# Mutating a minibinder against adenylate kinase

The target is adenylate kinase from Chloroflexota.

Target sequence: MIYFIVGAPRAGKSLLSQRLCTTLKVGWVSTDLLMELLRVANAAGRKMKWDAAPEAITTNAQWFFPYLERFVWGVSSLVDNYVIEGVDFLPAQVAQLSTQYPIRAVFLGCSRLTLEDLNQYAGRSGYGRLPEELRRQIVEDVPCWSAFIRQEAERFGYAYVDMASDFSQRLVEAEGVLTLHV

Starting minibinder: MSEEMREKLEEILRRNFKDVDLTIEFNDDPDNESFTISYGDKKMFFLAELAEPFYDMLKMLDGER

Folding the sequences together gives this model.
């Protein structure tokens, strides 16, 4: 089984991935670094930039999809269970992969985000030290990104979990979506 | 992980990331055989059994150059 944990930036994907890896005793990869490497190698060398427009999200996901598909093919032939998490692929693409591979997916978002939330969630890892302009952009873009992901998840019949409130309870809910049929 | 697979990973990374501060580290602990790729302050962890899937995905970059 391949477990996809997908959605907006800052929605708790890494925390859910860690929980699932502990519960299932399986490996985990974030596609964020993988996507960074691919962009650097292709001279597409795009600096980190928040772009919550649905067209930009879709274009990035379409560019990444051939690499994701190749990686999923290799993983599915070697391991029984694996967790793949990221922001760079969409419900439509997960639905397409699900025709060929045993996949469970949950989509996460955050419908509300404040500067205070960003500072608390970031902890001591440096999010509170990002330039104010970037922090304000994140606060605006994450809800917009989340709204698009919710719409697409619902359109393809995938579970969407809004992490904006009751975070610990939502995390348990999201884990339940992935493990309910185990 | 085989020495052949390590050399393949090292070569494909060197070939595709010539002027990039990228490193790969191998862990030979039988209970946690793995490799880690570092780029600046970012890290990606893989179980050693995923070395071939990762390598095969990166080979797509050779066709794009």
């Amino acid at each position: 089984m391949i477990y996809f944990i997908v959605g907006a930036p800052r929605a708790g994907k890494s925390l859910l991935s860690q929980r699932l890896c502990t519960t299932l005793k399986v490996g985990w990869v974030s596609t964020d670094l993988l996507m960074e490497l691919l962009r650097v190698a292709n001279a597409a060398g795009r600096k980190m930039k928040w772009d919550a427009a649905p067209e930009a999200i879709t274009t990035n996901a379409q560019w990444f999809f051939p690499y994701l598909e190749r990686f999923v093919w290799g993983v599915s032939s070697l391991v029984d269970n694996y967790v793949i998490e990221g922001v760079d692929f969409l419900p439509a693409q997960v639905a397409q992969l699900s025709t060929q591979y045993p996949i469970r997916a949950v989509f996460l978002g955050c419908s509300r985000l404040t500067l205070e939330d960003l500072n608390q969630y970031a902890g001591r890892s440096g999010y509170g030290r990002l330039p104010e302009e970037l922090r304000r952009q994140i606060v605006e873009d994450v809800p917009c990104w989340s709204a698009f992901i919710r719409q697409e998840a619902e359109r393809f019949g995938y579970a969407y979990v809004d992490m904006a409130s009751d975070f610990s309870q939502r995390l348990v809910e999201a884990e339940g979506v992935l493990t309910l049929h185990v | 992980m085989s020495e052949e697979m390590r050399e393949k990973l090292e070569e494909i990374l060197r070939r595709n990331f010539k002027d990039v501060d990228l490193t790969i580290e191998f862990n030979d602990d039988p209970d946690n055989e793995s490799f880690t790729i570092s780029y600046g302050d970012k890290k990606m962890f893989f179980l050693a059994e995923l070395a071939e899937p990762f390598y095969d995905m990166l080979k797509m970059l050779d066709g794009e150059r």

Every structure and outcome here comes from computational prediction, not from experiment.

1. What does D56E+M60V+G63E do in the binder's second helix? It makes a far better predicted binder than the start and becomes the current lead. Glu56 reaches the target's Trp73, while Glu63 forms a salt bridge with the target's Arg70 where glycine had no lasting contact. The smaller Val60 keeps methionine's partners, Pro66, Tyr67 and Arg70. The added reach and charge pairing plausibly help, though their shares cannot be separated.

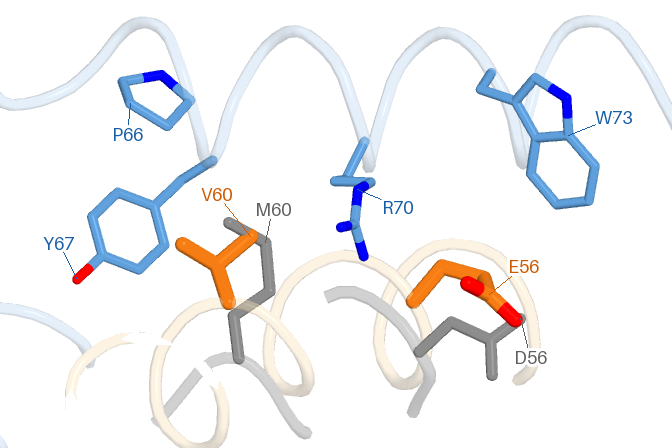
M60V and D56E beside Pro66, Tyr67, Arg70 and Trp73, with old side chains gray, new ones orange and target residues blue. These views use one predicted model apiece and draw its polar contacts as dashes; the discussion ignores those that don't recur across predictions.

2. How does K42H+M57I+E63Q fare? It scores far below the current lead. The complex cannot be modelled reliably, so only the old contacts offer clues. The binder's Lys42, in strand 3, and Glu63 formed salt bridges with the target's Glu36 and Arg70, and its Met57 lay against Leu34, Leu38, Tyr67 and Phe71. Removing those charges while reshaping a central side chain may be too much at once.

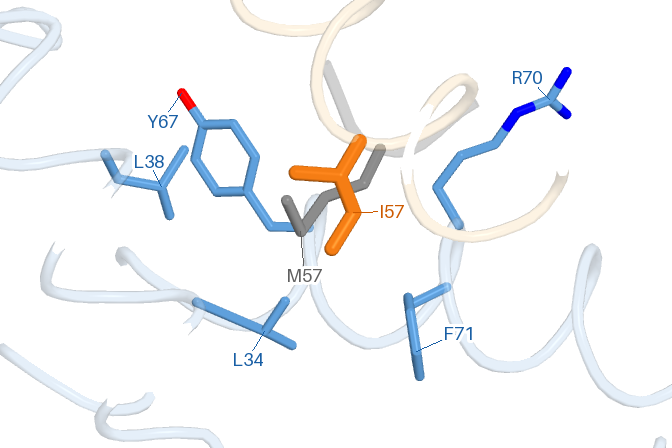
M57I with the target's Leu34, Leu38, Tyr67, Arg70 and Phe71.

3. What comes of M44L+E64Q? The pair is predicted to stabilize the complex and is carried forward. In strand 3, Leu44 keeps the target's Leu37 and trades Leu33 for Glu36, while the binder's Tyr39 gains a hydrogen bond to Glu36's backbone. At the end of helix 2, Gln64 gives up glutamate's hydrogen bonds to the target's Asn42 and Tyr67. A better fit along the strand may outweigh that loss.

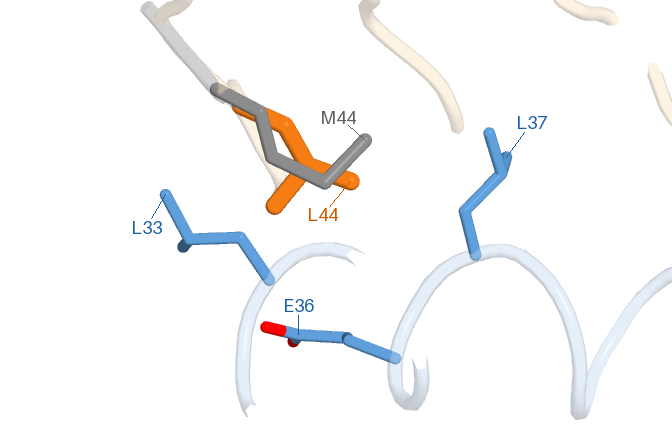
M44L with the target's Leu33, Glu36 and Leu37.

4. How about L47A+L58Y+K59R? This is a much poorer predicted binder, so the lead stands. Ala47, in strand 3, remains marginal to the target's Tyr82, and Arg59 keeps a positive charge near the target's Arg70. In helix 2, Tyr58 meets Leu37 and Leu38, which leucine only grazed, and hydrogen-bonds to Leu38's backbone. However, the binder's Phe46 and Phe54 both lose the target's Leu34, suggesting that the added bulk disturbs neighboring packing.

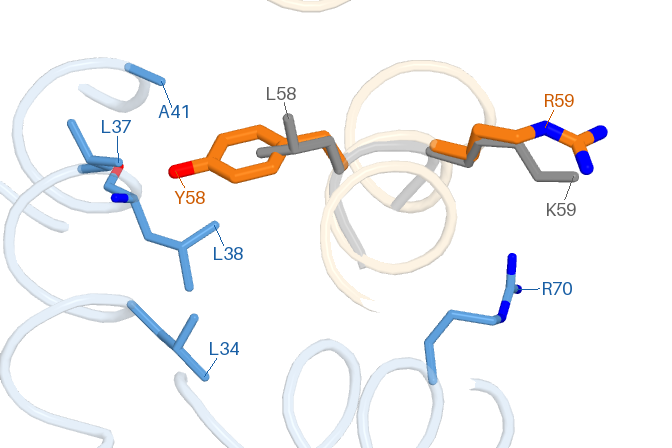
L58Y and K59R with the target's Leu34, Leu37, Leu38, Ala41 and Arg70.

5. Where does N16W+V60L land? It scores well below the current lead. Trp16, in helix 1, only brushes the target's Ala41, as asparagine did, and Leu60 retains valine's partners. Elsewhere, the binder's Tyr39 and Glu49 lose hydrogen bonds to Glu36's backbone and to Tyr82, and its Phe46 leaves Leu34. The contacts at the mutated sites do not explain the drop.

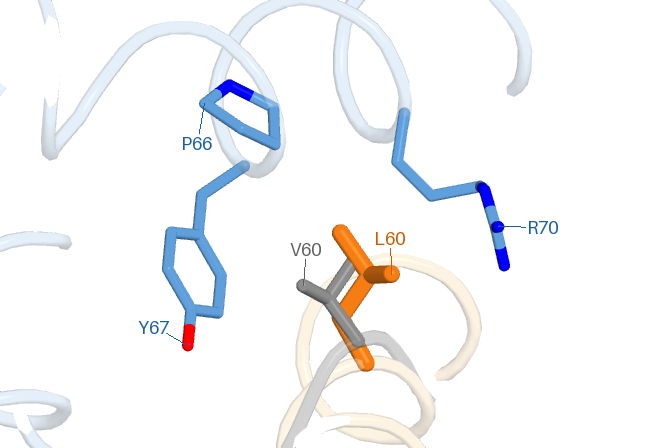
V60L with the target's Pro66, Tyr67 and Arg70.

6. What is the effect of F46Y+L61I? It is predicted to destabilize the complex and is dropped. In strand 3, Tyr46 adds a hydrogen bond to the backbone of the target's Leu33 but loses Leu34. In helix 2, Ile61 holds Leu38 and Tyr67 but no longer reaches Ala41. Isoleucine branches closer to the backbone than leucine, which may suit this spot less well.

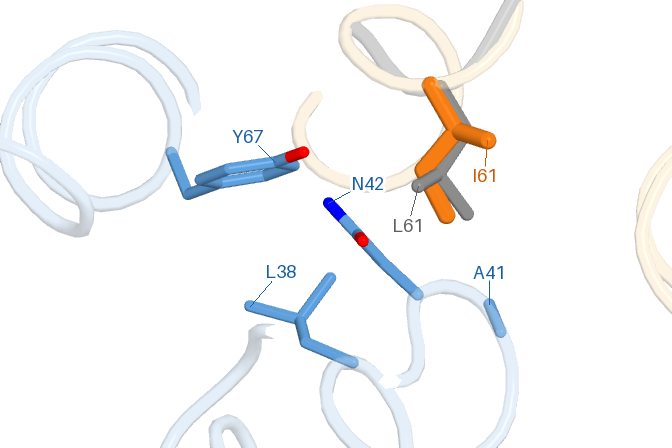
L61I with the target's Leu38, Ala41, Asn42 and Tyr67.

7. How does D19N+L50K+K59Y compare? It is a far poorer predicted binder than the current lead. Asn19, in a loop, and Tyr59, in helix 2, contribute little direct contact. Lys50, also in helix 2, stays against the target's Tyr82 and hydrogen-bonds to Trp28's backbone, but surrenders leucine's contact with Val29. The neighboring Glu49 loses its hydrogen bond to Tyr82. Placing a charge on this largely nonpolar patch is a plausible cost.

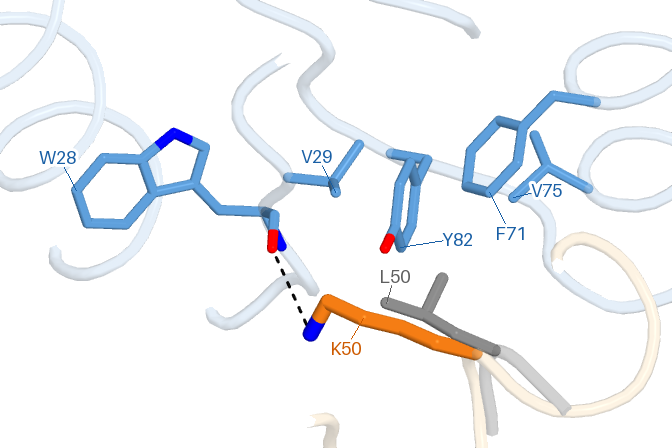
L50K with the target's Trp28, Val29, Phe71, Val75 and Tyr82.

8. What follows from F54Y+L58F+L61R, all in helix 2? The predicted complex is strongly destabilized. Tyr54 keeps the target's Leu34 and Leu37 but brings a hydroxyl to those greasy side chains, and Phe58 settles against Leu37 and Leu38. Arg61 hydrogen-bonds to Ala41's backbone while losing Leu38. As in step 4, a ring at position 58 accompanies the binder's Phe46 leaving Leu34, which may reflect crowding.

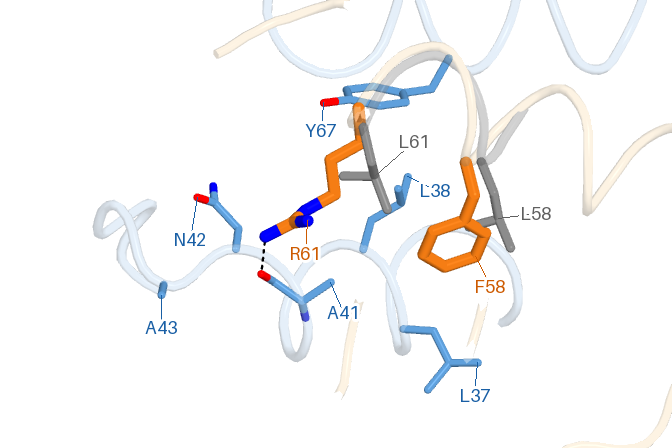
L61R and L58F with the target's Leu37, Leu38, Ala41, Asn42, Ala43 and Tyr67.

9. What does L22D+M57L bring? It scores far below the current lead. Leu57 touches the same target residues as methionine: Leu34, Leu38, Tyr67 and Phe71. Asp22, in a loop, loses only a faint contact with Leu37. These contacts leave the result unexplained. Methionine's flexible, unbranched chain may fit better, or a charge at position 22 may unsettle the binder itself.

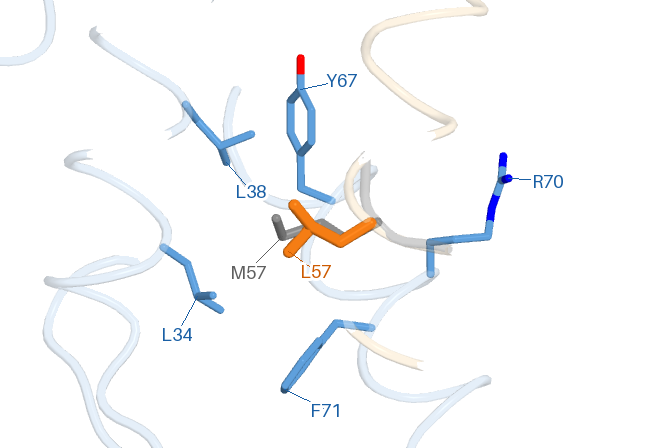
M57L with the target's Leu34, Leu38, Tyr67, Arg70 and Phe71.

10. And V20A+E49D? This is a poorer predicted binder, leaving the lead unchanged. Loop position 20 hardly meets the target's Val40 with either side chain. In helix 2, Glu49 both rested against the target's Tyr82 and hydrogen-bonded to it, whereas Asp49 merely skims it. The charge is the same, so the missing carbon of reach may be what matters.

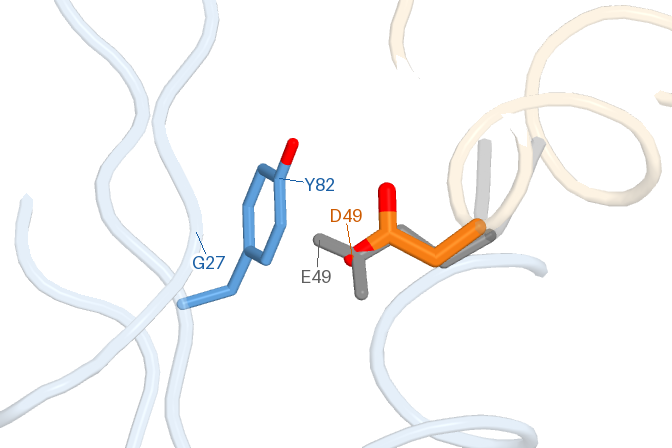
E49D with the target's Gly27 and Tyr82.

11. What happens with F17L+Q64N? It scores about level with the current lead and is not kept. In the loop after helix 1, Leu17 covers the target's Leu37, Val40 and Ala41, as phenylalanine did, so a ring may be optional here. Asn64 gains a hydrogen bond to Tyr67, perhaps offset by the binder's Pro53 and Val60 losing Leu78 and Pro66.

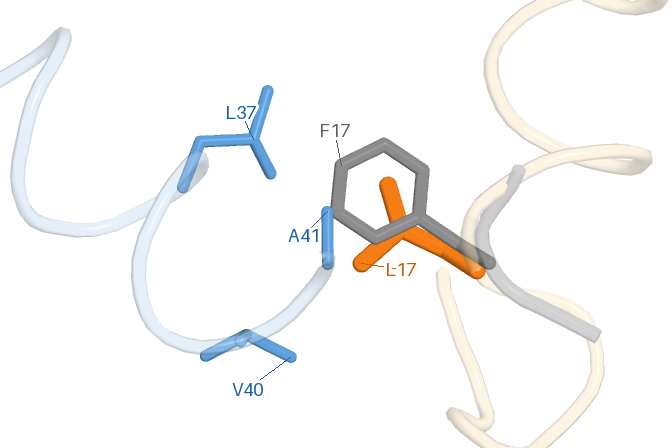
F17L with the target's Leu37, Val40 and Ala41.

12. How does Y39F+G40E turn out? It scores above the current lead and replaces it. In strand 2, Phe39 lacks tyrosine's hydrogen bond to the backbone of the target's Glu36, but now lies against Leu37 as well as Val40. The binder's Glu40, in the adjoining loop, makes only glancing contact. Its Leu44, Phe46 and Glu49 pick up Leu33, Val29 and Val79, respectively, although Pro53 loses Leu78. Broader nonpolar contact probably accounts for the gain.

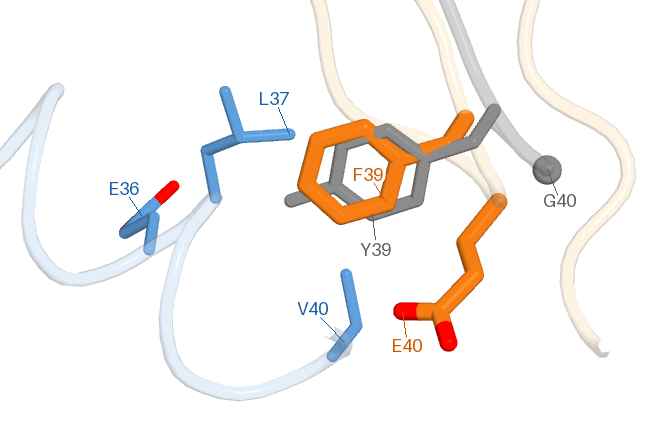
Y39F and G40E with the target's Glu36, Leu37 and Val40.

13. What about D19T+F45L? Predicted binding is essentially unchanged, and the lead stays. Loop residue Thr19 hydrogen-bonds to the target's Asn42, as aspartate did, and adds a bond through its own backbone. In strand 3, position 45 remains at the fringe of the target's Leu33. A small polar residue at position 19 seems adequate with or without a charge.

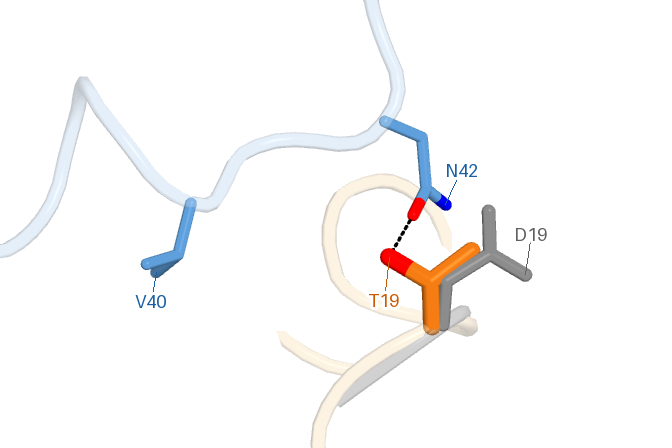
D19T with the target's Val40 and Asn42.

14. What results from P53M+M57V in helix 2? The design is a much poorer predicted binder. Met53 keeps the target's Phe71, Gly74 and Val75 but loses Val79. The shorter Val57 touches Arg70 but no longer reaches Leu38, and the binder's Phe46 pulls away from Leu33 and Leu34. Enlarging one central residue while shrinking another may spoil how the helix sits, despite a new salt bridge from Glu56 to Arg70.

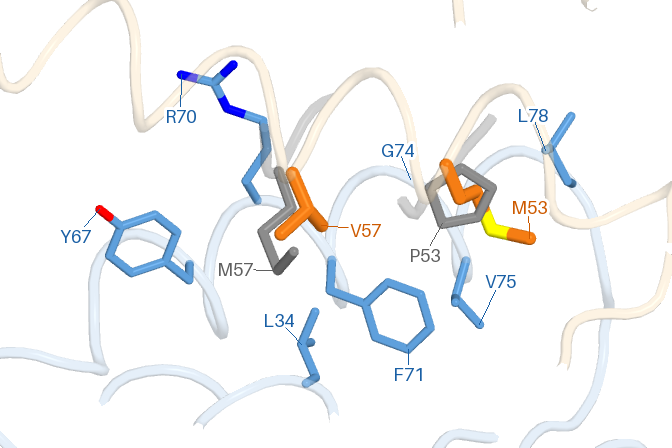
M57V and P53M with the target's Leu34, Tyr67, Arg70, Phe71, Gly74, Val75 and Leu78.

15. Where does F46L+E52Q come out? It roughly ties the current lead and is set aside. In helix 2, Gln52 touches the target's Leu78 just as glutamate did. Leu46 largely withdraws from Val29, Leu33 and Leu34, while the binder's Val20 and Lys42 gain the target's Val40 and Leu33. Such shifts may compensate, though other strand contacts also disappear.

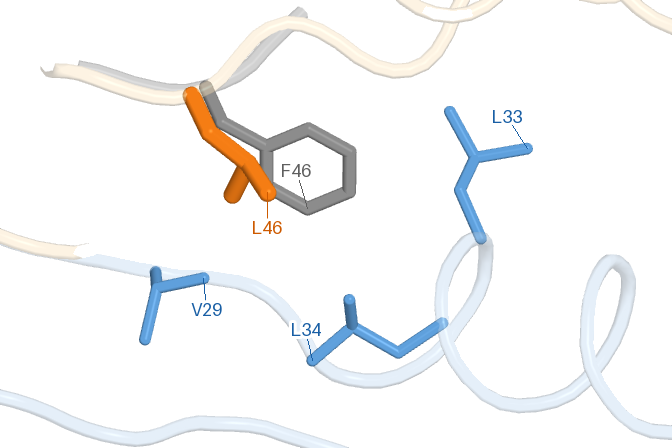
F46L with the target's Val29, Leu33 and Leu34.

16. What does L44I+L50Q do? It is predicted to destabilize the complex substantially and is discarded. In strand 3, Ile44 keeps the target's Leu33 and Leu37 but loses Glu36. Gln50 hydrogen-bonds to Tyr82 and Trp28's backbone, yet abandons Val29, as lysine did in step 7. The binder's Phe46 also loses Val29 and Leu33. New hydrogen bonds appear to be a poor exchange for this hydrophobic contact.

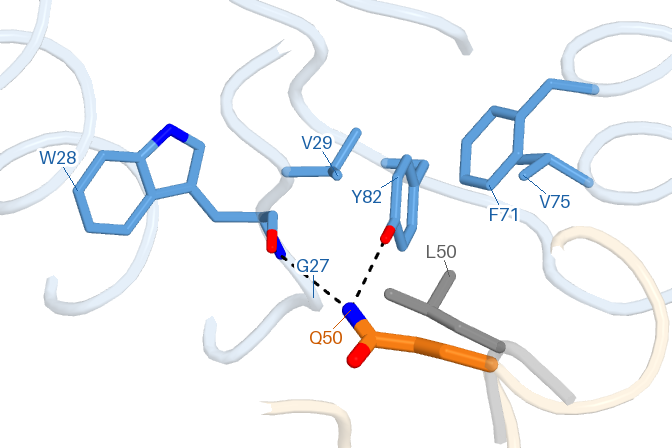
L50Q with the target's Gly27, Trp28, Val29, Phe71, Val75 and Tyr82.

The best design overall comes from step 12 and carries Y39F+G40E+M44L+D56E+M60V+G63E+E64Q. It is a far better predicted binder than the start, with a confidently modelled interface.

Final sequence: MSEEMREKLEEILRRNFKDVDLTIEFNDDPDNESFTISFEDKKLFFLAELAEPFYEMLKVLDEQR

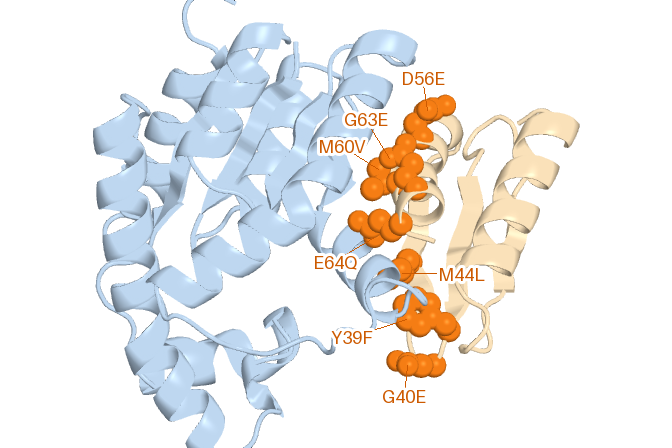
The final complex, with the target pale blue, the binder pale orange and side chains that differ from the start as orange spheres.

What does this target want from a binder? The predictions favor closely fitted nonpolar side chains over its helices. In binder helix 2, that means Leu50 against Val29 and Tyr82, Pro53 over Phe71, Gly74 and Val75, and Phe54 against Leu34 and Leu37. Met57 and Leu61 meet Leu38 and Tyr67, with compact Val60 beside Pro66. From the binder's strands and loop, Phe17, Phe39, Leu44 and Phe46 cover the target's surface from Val29 to Ala41, and leucine appears tolerable at positions 17 and 46.

Around the rim, the predictions favor polar side chains with enough reach: the binder's Glu49 to Tyr82, Glu56 to Trp73 and Glu63 to Arg70, plus a small hydrogen-bonding residue at position 19 for the target's Asn42.

They disfavor polar residues at binder position 50, branched replacements for Met57, rings at position 58, isoleucine or arginine at position 61, and shortening Glu49. Each came with other mutations, so these are inferences, but modelled designs that traded nonpolar contact for a new hydrogen bond generally fared poorly.